# Fitting a nanobody to a ribbon-helix-helix antitoxin

A glutamate sat on one of our target's helices, with several residues of the starting nanobody gathered around it. That target was a ribbon-helix-helix domain protein from Eubacteriales, the antitoxin component of a toxin-antitoxin system.

Here is the target: MLSKNVFIDGIERLVLEYKDKGFDMTKEKAEQWYSFMKNMSESEFNRKIDNCLMTCRRSPTMADVLDIKDNPNETQRPQIPYI

And here is the starting nanobody: QVQLVESGGGLVQAGGSLRLSCAASGRIFRLYINAWFRQAPGKEREFVAAVSTDGSTNYADSVKGRFTISRDNAKNTVFLQMNSLKPEDTAVYYCAAANMLSDSLAPEAFDYWGQGTQVTVSS

The predicted pose of the binder on its target:
């Protein structure tokens, strides 16, 4: 399982970047995030933190950190002919 | 890397007071449980006091009512106010930090330690 220290180090990196944008981490929130992230390797976790820091311009959600995307081949938004 | 630096130790007469400070660089203390431990010569390091991320406190029975732990998250500093000091309080006092997900106050649960500050209480 992902080390709790590695996890908190990553969270600390998010707090440093996003605290002035409203990001906060309570114990209860940290427990929930860890429950979803605990099966990642250290390298995958740190890569997701890096990606979030490079791309997310606002206080990140757990989904922003996990970088979960809808299937790009499914239509979520109609393809609008160029009008 | 994180460094924890204690200050405020010294020599004091029994019944006196001291205030210890612990400053951190590179860490956000509100993501950590902060604690003070102490070690007298020839003895094991023992728990003194802790403050959790929600501000709740825990004290060893031997110091309860005499010592107060507090934290200033804006300044990344933890304090230990020691009143009514006794000769048995003589020890090196260590600041320590454990991540907020830790469920233990045993010394082994703490990943970050200061170098210690000597407190000597003369009779």

Our glutamate was Glu12, numbering each chain sequentially rather than by an antibody scheme. The binder's CDR1 loop covered it, while CDR3 reached from target Lys4 across to Tyr34. Keep in mind that every structure and binding effect here was predicted by a model, and none was measured.

Each mutant was built on the best design so far, which I'll call the template. Mutations always refer to the binder.

## p.Arg30Lys and p.Tyr32Leu

After p.Arg30Lys and p.Tyr32Leu in CDR1, the binder was predicted to bind much as before. Lysine preserved the salt bridge to target Asp24. Leucine gave up tyrosine's contact with target Ile8 and hydrogen bond to Glu12, at no evident net cost. The template stayed.

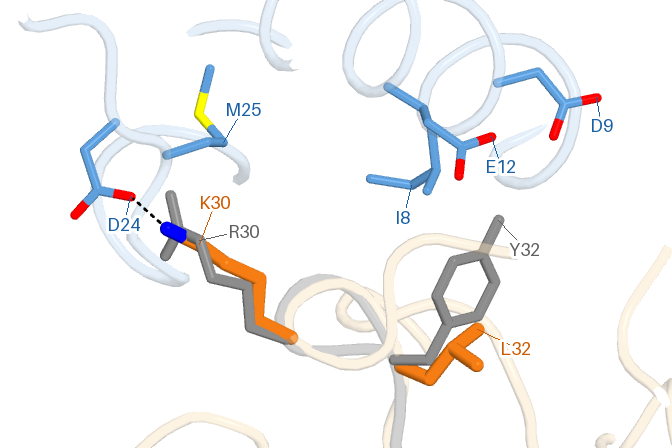
Here are p.Arg30Lys and p.Tyr32Leu, old side chains gray and new ones orange, with target Ile8, Glu12 and Asp24 in blue. Each close-up shows one of several predicted models, with close polar atoms joined by dashes; the text counts only contacts that most of the models share.

## p.Asn99Asp and p.Leu101Ser

The CDR3 mutant with p.Asn99Asp and p.Leu101Ser was expected to be far less able to bind. Asparagine had hydrogen-bonded to target Asn5, and leucine had nestled among Lys4, Phe7, Ala30, Glu31 and Tyr34. The mutant could not be placed reliably, and either mutation might have been responsible.

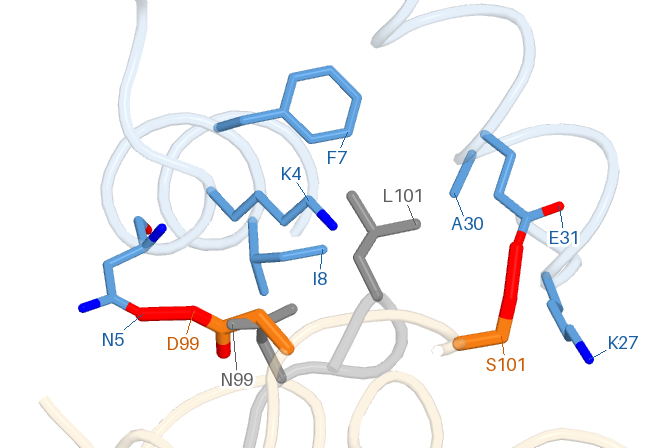
We see p.Asn99Asp and p.Leu101Ser with target Asn5, Phe7 and Ala30.

## p.Leu31Gly and p.Asp111Asn

Under p.Leu31Gly in CDR1 and p.Asp111Asn in CDR3, computed affinity went down sharply. Glycine replaced leucine's packing against target Glu12 with a backbone hydrogen bond, while asparagine kept the bond to Asn5. Binder Arg27 and Ile28 also lost contacts, so perhaps CDR1 had loosened.

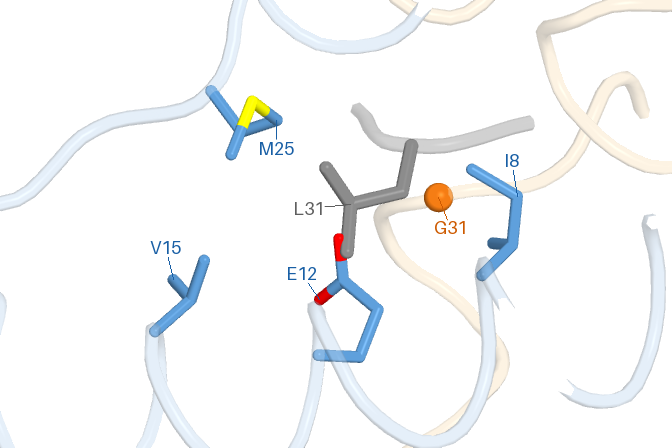
This is p.Leu31Gly with target Glu12, Val15 and Met25.

## p.Ile28Thr and p.Ser102Val

Together, p.Ile28Thr in CDR1 and p.Ser102Val in CDR3 were a predicted gain for binding. Threonine surrendered isoleucine's contacts with target Val15 and Leu16 but added a hydrogen bond to Glu12, a natural partner for a hydroxyl. Serine had grazed target Lys27, and valine made no lasting contact. I can't separate their contributions, and both entered the template.

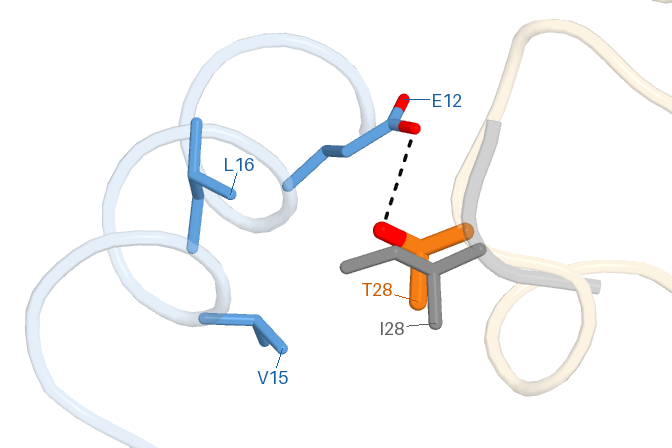
Here is p.Ile28Thr with target Glu12, Val15 and Leu16.

## p.Tyr32Asp and p.Leu101Ala

Introducing p.Tyr32Asp and p.Leu101Ala greatly lowered modelled affinity. Both original side chains had touched target Ile8, with leucine also reaching Phe7 and Tyr34. No dependable complex emerged. Lost hydrophobic bulk or a new charge near the target's acids could have been the cause.

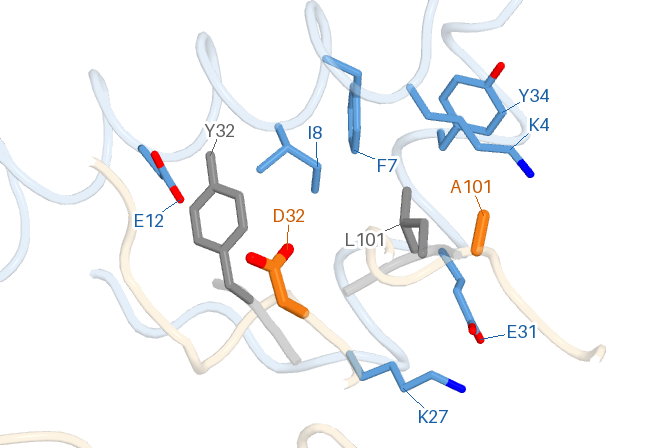
We see p.Tyr32Asp and p.Leu101Ala with target Phe7, Ile8, Glu12 and Tyr34.

## p.Tyr32Phe and p.Leu101Val

Against the template, p.Tyr32Phe with p.Leu101Val was predicted to make a much poorer binder. Phenylalanine still leaned on target Ile8, but the shorter valine lost Phe7, Ile8 and Tyr34. That suggested leucine's reach mattered, although CDR1 also shed contacts and neither mutation was tested alone.

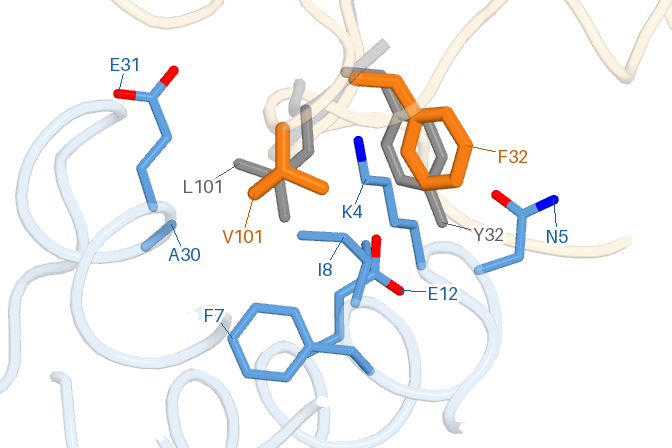
These are p.Tyr32Phe and p.Leu101Val with target Phe7, Ile8 and Ala30.

## p.Asn34Arg

After p.Asn34Arg in CDR1, the binder was expected to bind more tightly, and this became the template. Neither side chain steadily touched the target. Backbone hydrogen bonds to target Glu12 appeared at binder Arg30 and Leu31 as the one at Thr28 vanished, so the effect may have come through a shift in the loop.

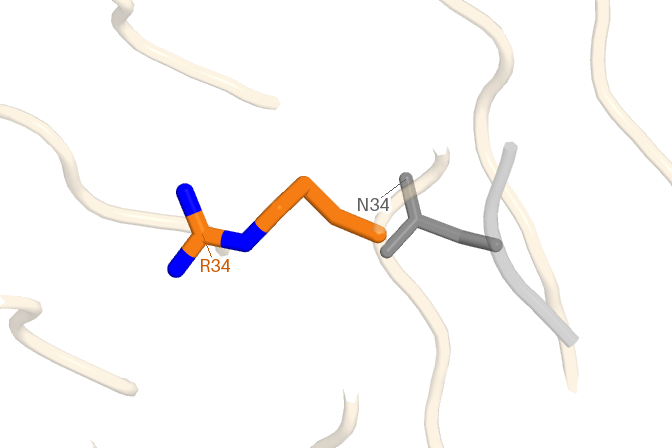
Here is p.Asn34Arg, with no target residue close enough to draw.

## p.Thr28Asn and p.Asn99Trp

The mutant carrying p.Thr28Asn and p.Asn99Trp was modelled as far less able to bind. Threonine had hydrogen-bonded to target Glu12, and asparagine to Asn5. Tryptophan may have been too bulky beside target Lys4 and Ile8, but without a trustworthy structure that remained a guess.

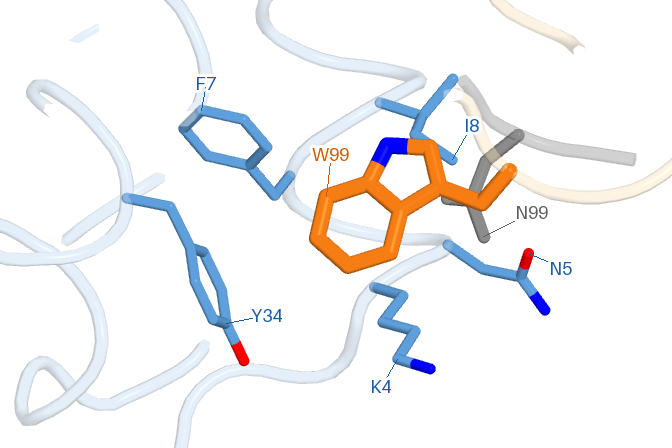
This is p.Asn99Trp with target Lys4, Asn5 and Ile8.

## p.Leu31Lys and p.Tyr32Leu

Under p.Leu31Lys and p.Tyr32Leu, predicted affinity fell steeply. In the template, binder Leu31 lay against target Ile8, Ile11, Glu12, Val15 and Met25, and the tyrosine hydrogen-bonded to Asp9. The mutant's placement was uncertain. Since p.Tyr32Leu had been tolerated in an earlier pairing, I suspected lysine's charge on this largely greasy patch.

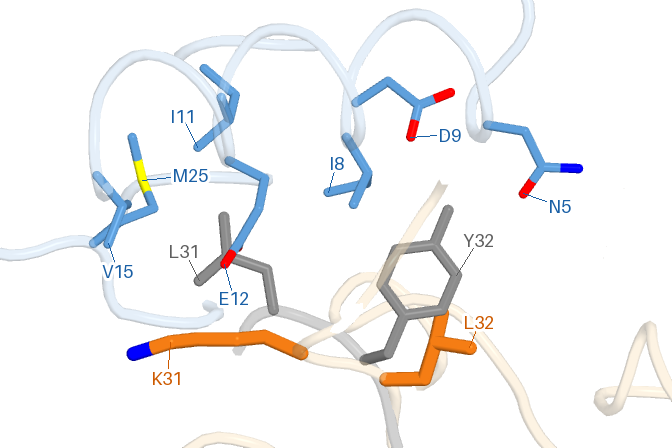
We see p.Leu31Lys and p.Tyr32Leu with target Ile8, Asp9, Val15 and Met25.

## p.Thr28Gly and p.Asp111Asn

The pair p.Thr28Gly and p.Asp111Asn was computed to be roughly binding-neutral. Hydrogen bonds to target Glu12 and Asn5, respectively, faded to glancing contacts, suggesting that neither was essential here. The template was unchanged.

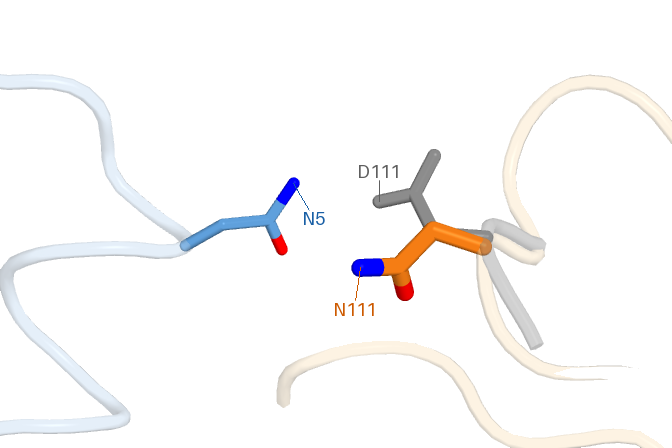
Here is p.Asp111Asn with target Asn5.

## p.Leu31Tyr

Introducing p.Leu31Tyr lowered predicted affinity substantially. Tyrosine added hydrogen bonds to target Asp24 and the Met25 backbone, yet lost leucine's contacts with Ile8 and Ile11. Apparently, new polar bonds could not make up for a poorer hydrophobic fit.

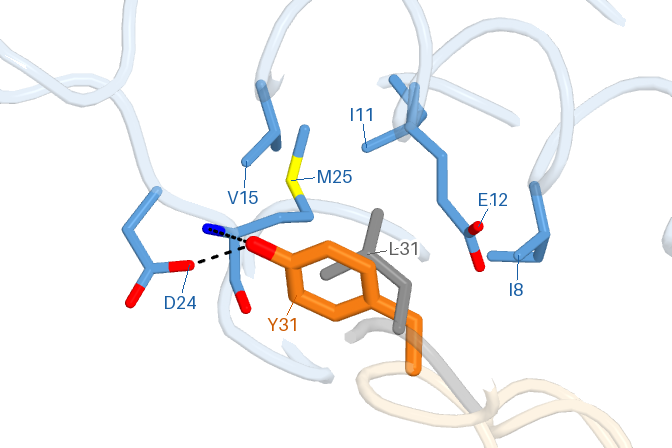
This is p.Leu31Tyr with target Ile8, Ile11, Asp24 and Met25.

## p.Leu31Glu

Against the template, p.Leu31Glu was predicted to leave a far poorer binder. Of leucine's target partners, only Glu12 remained. A carboxylate probably suited neither that acidic neighbour nor the nonpolar surface around it.

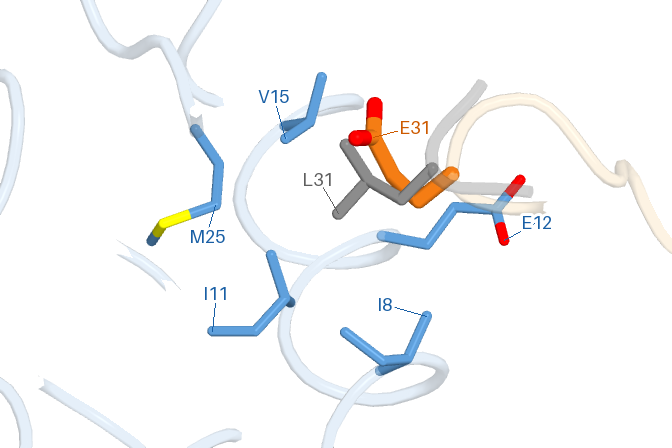
We see p.Leu31Glu with target Ile11, Glu12 and Val15.

## p.Tyr32Glu

After p.Tyr32Glu, the binder was expected to bind much more loosely. Tyrosine had rested on target Ile8 and hydrogen-bonded to Asp9. Repulsion from target Asp9 and Glu12 was plausible, though there was no reliable mutant complex to inspect.

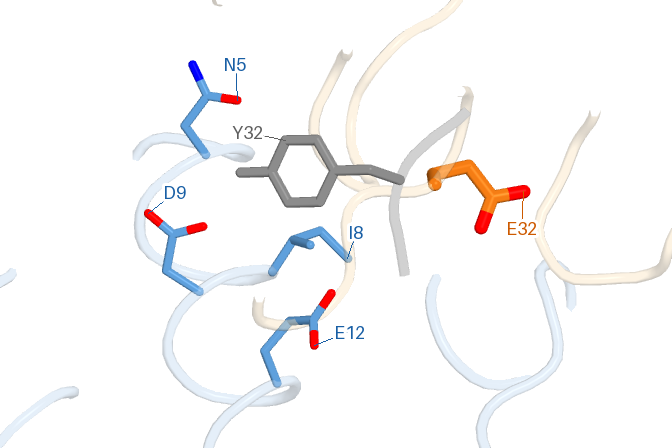
Here p.Tyr32Glu is laid onto the template's pose, with target Ile8, Asp9 and Glu12.

## p.Arg27Asn and p.Arg30Val

The CDR1 mutant with p.Arg27Asn and p.Arg30Val was predicted to be better able to bind. Asparagine traded a salt bridge with target Asp9 for a hydrogen bond. Valine kept the backbone bond to target Glu12, added packing there, and removed a positive charge near Lys19. Relief of that repulsion may have helped, as may new backbone bonds from binder Phe29 and Val102. Both mutations joined the template.

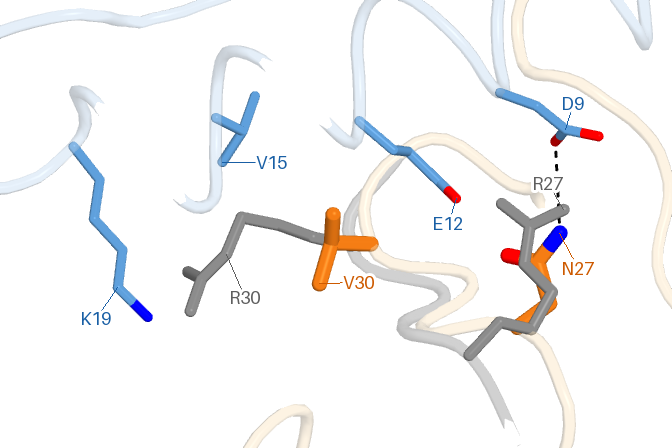
These are p.Arg27Asn and p.Arg30Val with target Asp9, Glu12 and Lys19.

## p.Asn99Val

Under p.Asn99Val, modelled affinity dropped a long way. Valine touched target Asn5 and Ile8 but lost asparagine's hydrogen bond to Asn5 and its packing against Lys4. This spot seemed to prefer a small, neutral polar group.

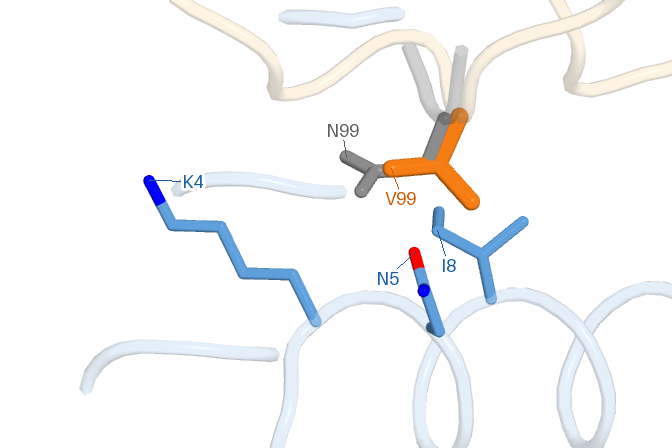
This is p.Asn99Val with target Lys4, Asn5 and Ile8.

## p.Ala98Val

In CDR3, p.Ala98Val was about binding-neutral in the prediction. Neither residue held on to the target. Binder Asp103 gained a salt bridge to target Lys27 but approached the like-charged Glu31, and binder Val102 lost its backbone bond. These changes may have cancelled, and the template kept alanine.

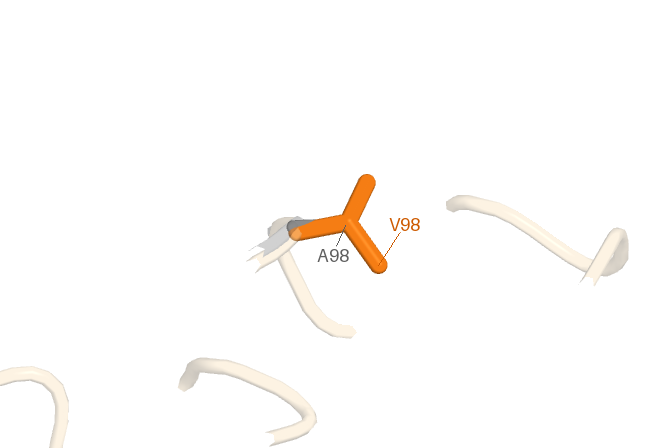
We see p.Ala98Val, with no target residue near enough to show.

## p.Leu31Gln

Introducing p.Leu31Gln cut computed affinity severely. Glutamine hydrogen-bonded to target Glu12 and touched Ile8, but let go of Ile11, Val15 and Met25. Even without a charge, a polar side chain appeared a poor substitute for leucine.

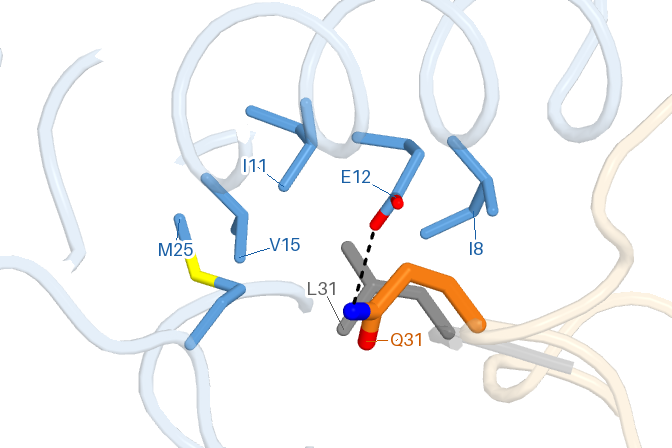
Here is p.Leu31Gln with target Ile11, Glu12, Val15 and Met25.

## p.Phe29His and p.Met100Glu

Against the template, p.Phe29His in CDR1 with p.Met100Glu in CDR3 was predicted to give a much poorer binder. Histidine lost the backbone bond to target Glu12. Methionine had spanned target Ile8, Thr26, Lys27 and Ala30, whereas glutamate retained only Lys27. Lost nonpolar packing probably contributed, though the mutations were not separated.

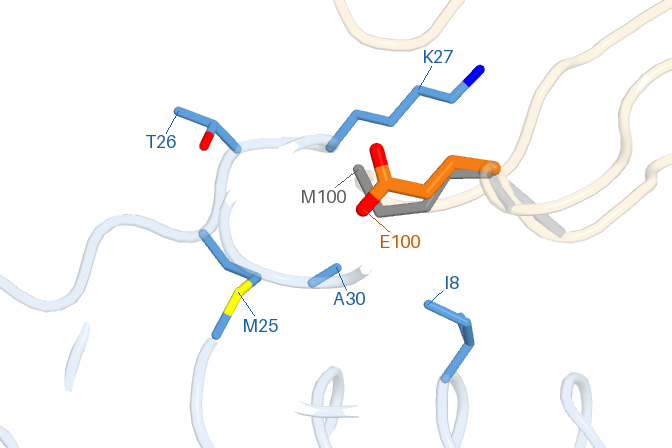
This is p.Met100Glu with target Ile8, Thr26, Lys27 and Ala30.

## What the target wanted

The best design carried p.Arg27Asn, p.Ile28Thr, p.Arg30Val, p.Asn34Arg and p.Ser102Val. It was predicted to bind far better than the start, with a confidently modelled interface.

Here is its sequence: QVQLVESGGGLVQAGGSLRLSCAASGNTFVLYIRAWFRQAPGKEREFVAAVSTDGSTNYADSVKGRFTISRDNAKNTVFLQMNSLKPEDTAVYYCAAANMLVDSLAPEAFDYWGQGTQVTVSS

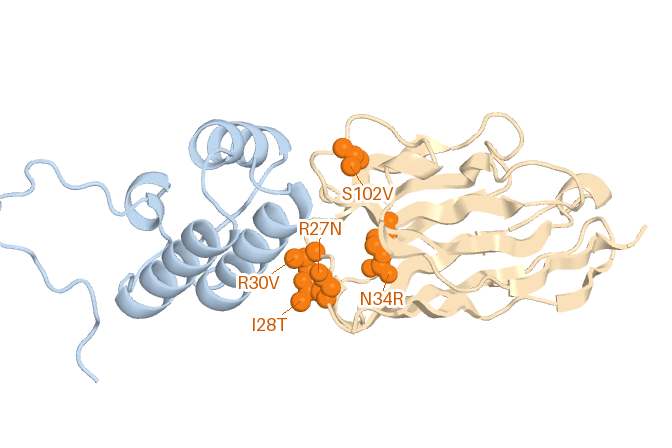
The whole final complex shows the target in pale blue, the binder in pale orange and the mutated side chains as orange spheres.

So what should you take away? The predictions favored two hydrophobic anchors on the binder: Leu31 against target Ile11, Val15 and Met25, and Leu101 against target Phe7, Ile8 and Tyr34, with binder Met100 alongside. The case for Leu31 was firmest, since the other two were changed only in pairs.

They also favored a small neutral amide at binder position 99, facing target Asn5, and a CDR1 that offered backbone hydrogen bonds to target Glu12, perhaps helped indirectly by binder Arg34. Neutral residues at binder positions 27 and 30 did well together, and tyrosine at 32 linked target Ile8 and Asp9.

What the predictions counselled against in the binder was an acid at 32, a shorter side chain at 101, a hydrophobic replacement at 99, or any trade of Leu31's packing for charge or extra hydrogen bonds.